# Redesigning a minibinder against a phosphoesterase

The target is a phosphoesterase.

Target sequence: MLTICSDTHSLDGHALTGRTLEAVREADQVIHAGDFTSTSALDAFQDEAKRLDAVHGNADRMAVRDRLPTARIVEYEGIRFAVTHRKRGGATALSLFGRQREADVVVSGHSHQPSVVDADGLTLLNPGSHADPRGNRPGHAELEPAAGGLDGRLCQPDGTVFEEFRIEP

Starting binder sequence: QKHEEEDEEYFRFLYNKLVDLAKNGTNREIIEFLRILIAAFRRARGNPRRRKQLRELIEAAIDALEDRGGASEILEEFEKEIEKQ

Co-folded model of the target and the binder:
Amino acid sequence: MLTICSDTHSLDGHALTGRTLEAVREADQVIHAGDFTSTSALDAFQDEAKRLDAVHGNADRMAVRDRLPTARIVEYEGIRFAVTHRKRGGATALSLFGRQREADVVVSGHSHQPSVVDADGLTLLNPGSHADPRGNRPGHAELEPAAGGLDGRLCQPDGTVFEEFRIEP
Amino acid sequence: QKHEEEDEEYFRFLYNKLVDLAKNGTNREIIEFLRILIAAFRRARGNPRRRKQLRELIEAAIDALEDRGGASEILEEFEKEIEKQ
Repeated sequence: MLTICSDTHSLDGHALTGRTLEAVREADQVIHAGDFTSTSALDAFQDEAKRLDAVHGNADRMAVRDRLPTARIVEYEGIRFAVTHRKRGGATALSLFGRQREADVVVSGHSHQPSVVDADGLTLLNPGSHADPRGNRPGHAELEPAAGGLDGRLCQPDGTVFEEFRIEP
Repeated sequence: QKHEEEDEEYFRFLYNKLVDLAKNGTNREIIEFLRILIAAFRRARGNPRRRKQLRELIEAAIDALEDRGGASEILEEFEKEIEKQ
């Protein structure tokens, strides 16, 4: 399983609870799209995850920014993820970012709003925020290998699945 | 309906050009395209829908240049155009 988080905004530890914490622990790989805030939070994610691939965001402290790239490519089960926290040009810029890198999925954060959007065969995914939803659903994403692609879901910490989607290579 | 189709074709044409330049072009070629977009943005005064489309493309192209380390000159030029609004 691949677990995707963003915008967890913690000054002490990861602050994960419920299904979100279980999903991070169970995953073979975790993507975090930025805004840990503190090194304590980043260290806690590294301790919980079997493998963590992360970028930094606009609210990350300098010590976090020094440890993480602005953007990266992550592969999971033959699916190509382009990860960046935000783009000034919004969905147009995120789609360009993904196409330039021949991605199947673009993962971003910043808005704290979970969403899945199809942009002409490119999936734009925001997992939302577990700890700081800002009036949105608190969430994370979980993806599992199925039938030559990935089956995905947006989940709340209480275990509620509120959106299902599929990624094809 | 005809105008919507023309605006969609216009945006799609420019977006596809930008995708090609971001994959295969040089920073100089992207900057030249940005200047064309900024000129079109200026000419679209009084057309809020067209200006919104062009702003999205311009901002996406600047983001692509920042990823490549080449955005400083053209970003200054675009900021001046935004201030004229």

Every structure here was predicted, and every effect reflects how the prediction rated the interface, not a measurement.

Design 1. The substitution D63S, in the binder's third helix, sent computed binding up. D63 had formed a salt bridge with target R88, hydrogen bonded to the backbone of R88 and G89, and touched K87 and A93. The small, neutral serine simply rested against R88, where binder I62 joined it. The contacts do not readily explain why giving up those polar interactions helped. This design became the parent, the base for further substitutions.

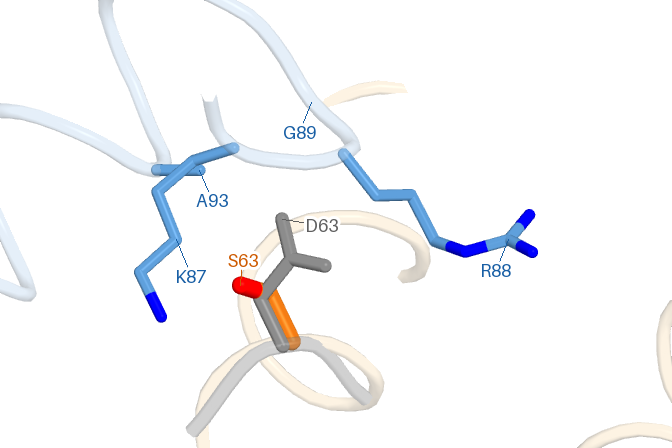
D63S, with the old side chain in gray, the new one in orange, and target K87, R88, G89 and A93 in blue. Here and below, any dashes link polar atoms that lie close in one sampled model; only those that persist from model to model count as bonds in the text.

Design 2. With K23L/R50G, computed binding went down. In the parent, K23 on helix 1 lay against target Q100 and paired its positive charge with E102. Leucine kept the Q100 contact but could not form the salt bridge, and binder Y15 stopped packing against target R99. New hydrogen bonds from binder E56 and S63 to the target backbone did not compensate. Position 50 had no lasting contact before or after, making K23L the likelier cause. Neither substitution was kept.

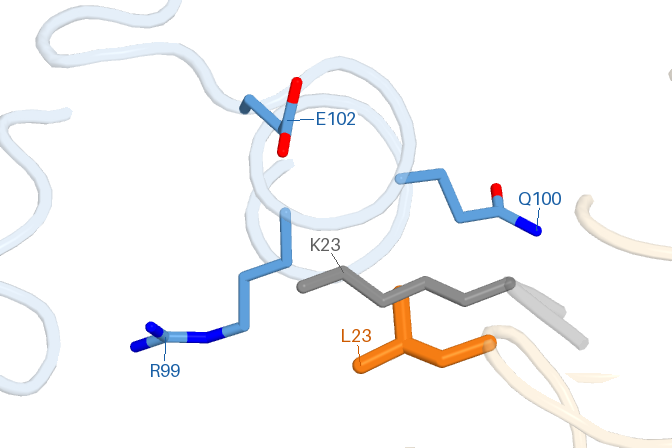
K23L beside target R99, Q100 and E102.

Design 3. K23L/E59Y/L75A took computed binding sharply down, and the parent stayed. The salt bridge to target E102 disappeared again, as did the backbone hydrogen bond from binder A22 to target Q100. On helix 3, Y59 leaned on target R88 as the glutamate had, but binder I62 lost hold of that arginine, and shortening L75 on helix 4 removed a light touch on it. Losses on both sides of the interface may have added up.

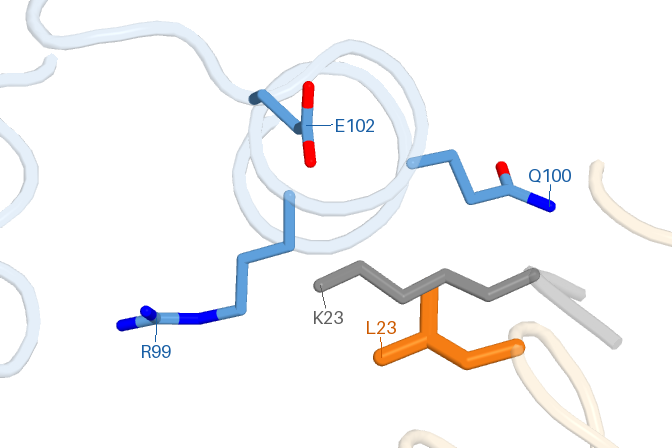
K23L with target residues R99, Q100 and E102.

Design 4. Computed binding went up with Y15F/E59Y. On helix 1, Y15 had packed against target T92 and R99 and hydrogen bonded to S95 and R99. Without the hydroxyl, F15 gave up those bonds but settled against T92, S95, L96 and R99, which suggests that a nonpolar ring suits this face of the target helix. Y59 stayed against target R88, and aromatic rings often pack well with arginine. Neither substitution was tried alone, so the gain belonged to the pair, and both entered the parent.

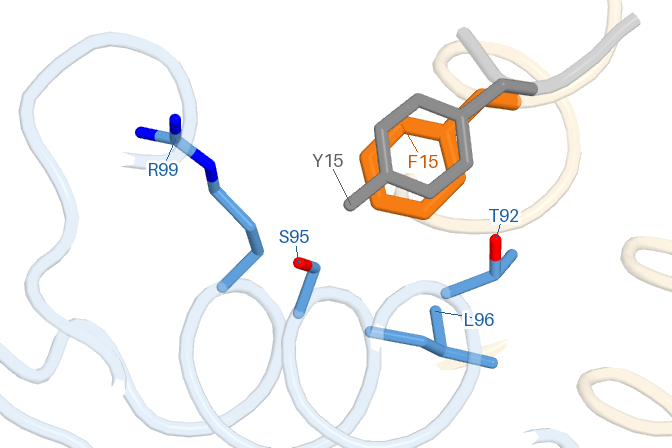
Y15F among target T92, S95, L96 and R99.

Design 5. K23Y alone drove computed binding far down. The tyrosine still reached target Q100 and E102 and even hydrogen bonded to E102, but the salt bridge was gone, along with binder L75's contact with target R88. A neutral hydrogen bond donor was apparently a poor replacement for a positive charge facing this glutamate. The parent kept its lysine.

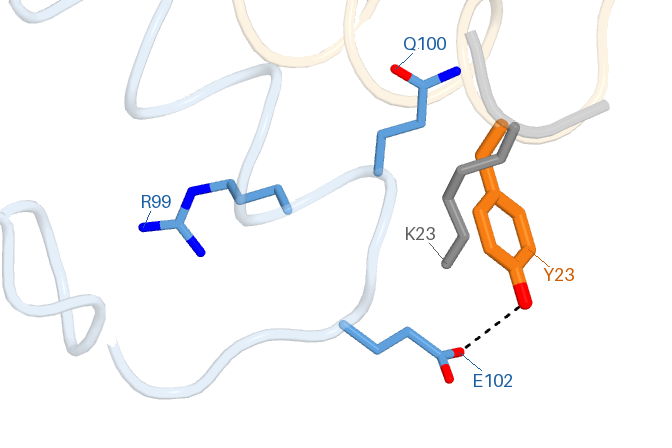
K23Y near target R99, Q100 and E102.

Design 6. After R42K, computed binding stayed about level. This helix 2 position had no sustained contact with the target as either arginine or lysine, and the swap preserved the charge, so the interface had little reason to respond. The substitution was not carried forward.

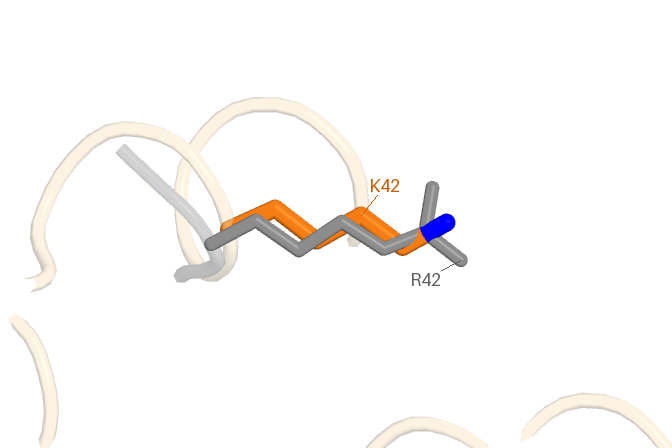
R42K, with no target residue close enough to draw.

Design 7. Computed binding went down with K23N, which was also set aside. Asparagine kept the contact with target Q100 but, being shorter and uncharged, made no salt bridge to E102. Binder L75 also came away from target R88. As with tyrosine, polarity alone did not seem to do the lysine's job.

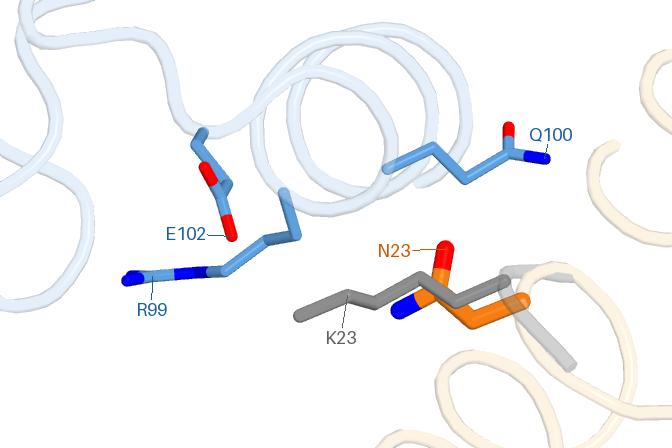
K23N alongside target R99, Q100 and E102.

Design 8. The pair L18E/K23L brought computed binding steeply down. On helix 1, L18 had made a hydrophobic contact with target L96, and E18 put a charged side chain against that same nonpolar residue. L23 only grazed target R99 and Q100, with no bridge to E102. Both substitutions plausibly hurt, and a new salt bridge from binder E83 to target R88 did not offset them. The parent was unchanged.

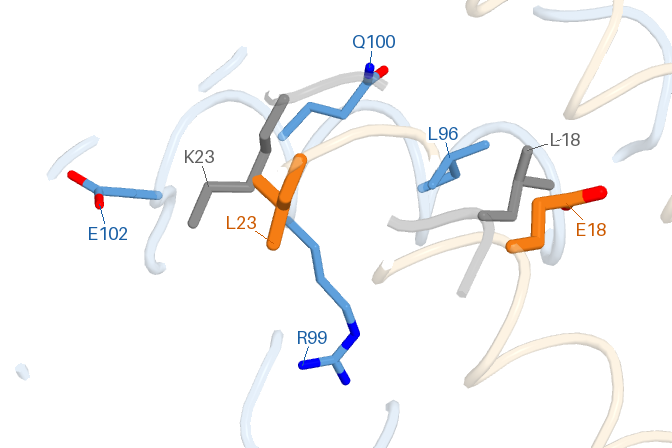
L18E/K23L with target L96, R99, Q100 and E102.

Design 9. With F15L/A60M, computed binding went down a long way, and the design was dropped. The binder could not be placed reliably on the target, so its new contacts were unknown. In the parent, F15 lay across the target helix and A60, on helix 3, sat against target T92 and A93. Removing the ring may have cost packing, and methionine may have been too long for the alanine's space, but these possibilities could not be separated.

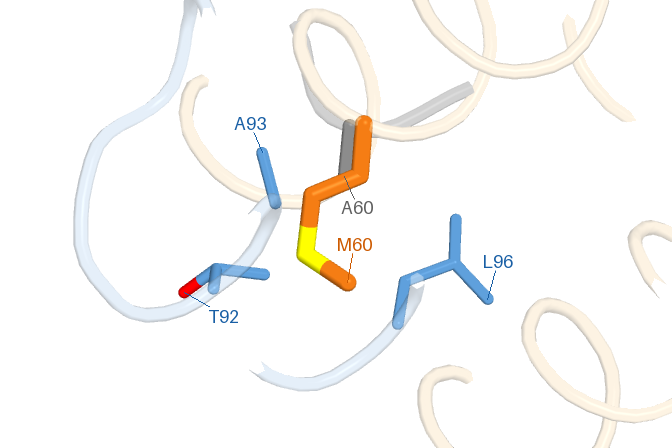
A60M near target T92, A93 and L96, with the variant laid onto the parent's pose.

Design 10. F15H/A22H/K23H, all on helix 1, sent computed binding far down. H15 hydrogen bonded to target T92 but lost the phenylalanine's contacts with S95, L96 and R99. H22 reached target L96 and Q100, while H23 held no stable contact and binder V19 lifted off target L96 and R99. The more polar ring at 15, extra bulk at 22 and lost charge at 23 could each have loosened the helix. None was kept.

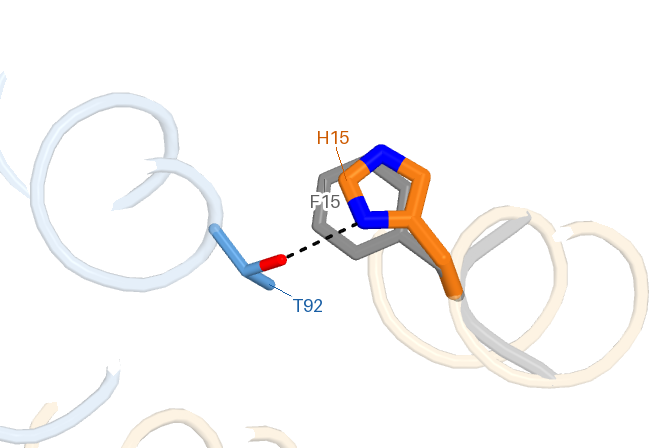
F15H beside target T92, with the parent binder laid onto the new pose.

Design 11. Computed binding went down heavily with L18V/E56T/S63Q, leaving the parent in place. The smaller V18 still touched target L96. On helix 3, T56 stayed against target T92 without the glutamate's hydrogen bond, and Q63 rested on target K87, where serine had only brushed K87, R88 and A93. These modest shifts do not clearly account for so large a drop.

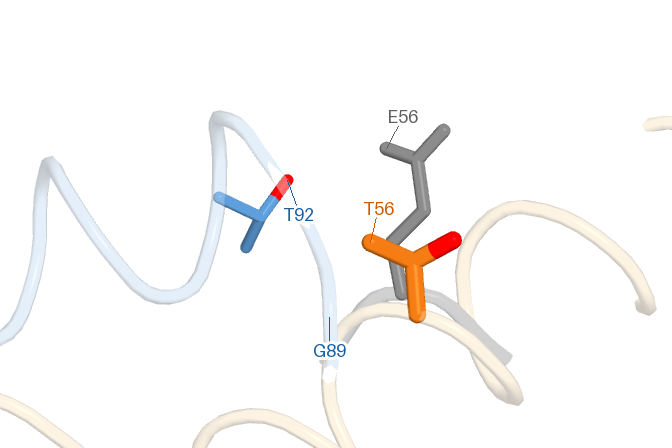
E56T next to target G89 and T92.

Design 12. A22P moved computed binding down and was discarded. Proline still touched target Q100, but the alanine's backbone hydrogen bond to that residue vanished, and neighboring binder K23 lost its salt bridge to target E102. Proline lacks a backbone NH and tends to distort helices, so it probably disturbed the stretch of helix 1 that positions the lysine.

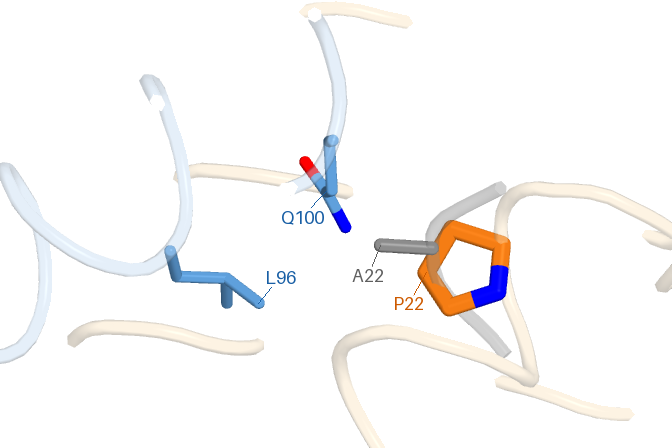
A22P with target L96 and Q100.

Design 13. For F15H/A22F/Y59A, computed binding went sharply down. H15 again contacted only target T92, and the bulky F22 lay on L96 instead of Q100. Binder V19 left target L96, and K23 lost both Q100 and E102, while A59 still touched R88. New packing from binder L57 and A64 did not make up the difference. The resemblance to design 10 pointed to a poorer fit of helix 1, although Y59A may have contributed. The parent was retained.

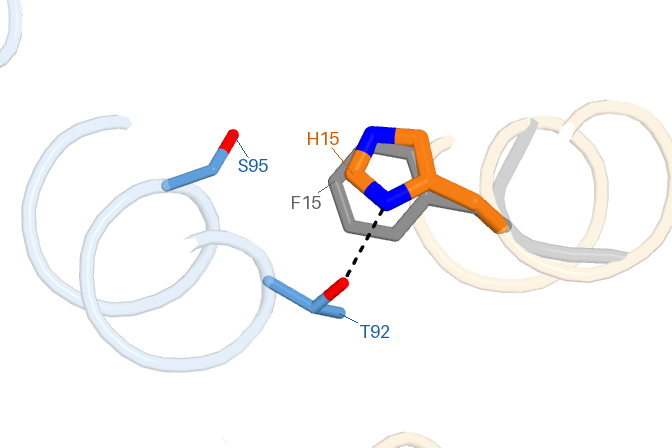
F15H near target T92 and S95, with the parent binder overlaid on the new pose.

Design 14. With F11Y/L34V/E56D, computed binding went up. On helix 1, F11 had packed against target T92, and Y11 kept that contact while adding a hydrogen bond to it. The shorter D56 still touched T92 but no longer hydrogen bonded, so the threonine had in effect changed partners. Binder S63 also settled against target R88, while position 34, on helix 2, stayed out of the interface. The tyrosine's bond was a plausible source of the gain, though it was not tested alone. All three substitutions joined the parent.

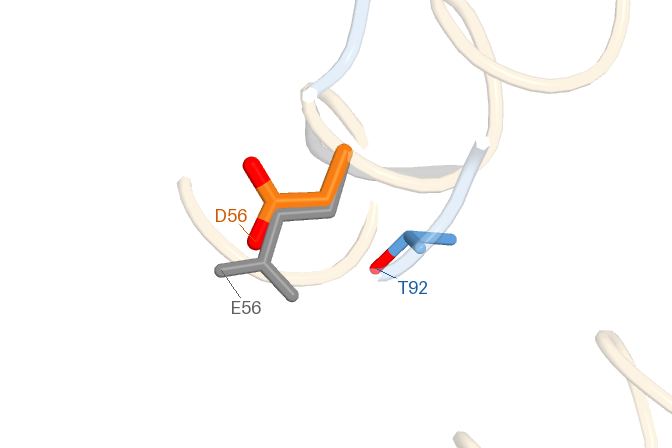
E56D beside target T92.

Design 15. A40Q/N47D left computed binding essentially unchanged. Position 40 lay in helix 2 and position 47 in a loop, and neither engaged the target consistently before or after. That probably explained why the added bulk and charge made so little difference. The pair was not adopted.

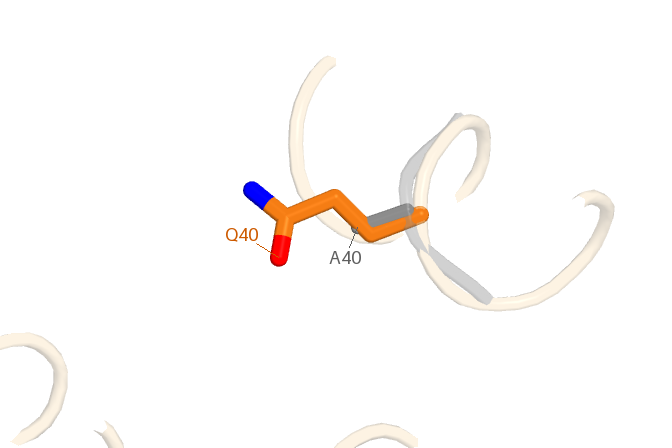
A40Q, with no target residue near enough to be shown.

The best design overall was design 14, which carried F11Y/Y15F/L34V/E56D/E59Y/D63S. Its computed binding was far above that of the starting binder, and its interface was predicted with confidence.

Final binder sequence: QKHEEEDEEYYRFLFNKLVDLAKNGTNREIIEFVRILIAAFRRARGNPRRRKQLRDLIYAAISALEDRGGASEILEEFEKEIEKQ

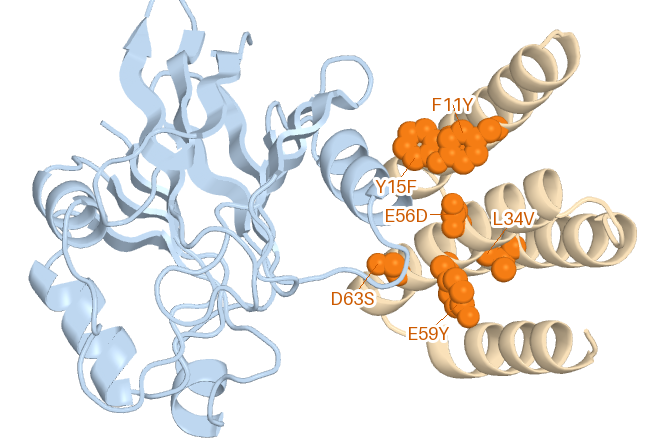
The whole final complex, with the target in pale blue, the binder in pale orange and side chains that differ from the start as orange spheres.

The predictions favored a binder that lays a mostly nonpolar face of helix 1 along the target helix from T92 to Q100. That meant phenylalanine at binder position 15, aliphatic side chains at 18 and 19 against target L96, and a small alanine at 22. Polar contacts framed this patch, with binder Y11 hydrogen bonding to target T92, and R12 and K23 pairing with target D120 and E102. The lysine at 23 had the most direct support, since every design that replaced it lowered computed binding, including two that changed nothing else.

On helix 3, the favored arrangement put short side chains at 56 and 60 against target T92, and serine rather than aspartate at 63. Binder Y59, S63 and, from helix 4, L75 gathered around target R88. The acidic E66 paired with R88 and D67 with target K87 and R101, although neither acid was varied.

The predictions argued against a neutral residue at 23 or proline at 22. Less certainly, because they came only in combinations, histidine or leucine at 15, a charge at 18, and bulky side chains at 22 or 60 also looked worth avoiding. Designs that changed only positions outside the interface left computed binding about where it was.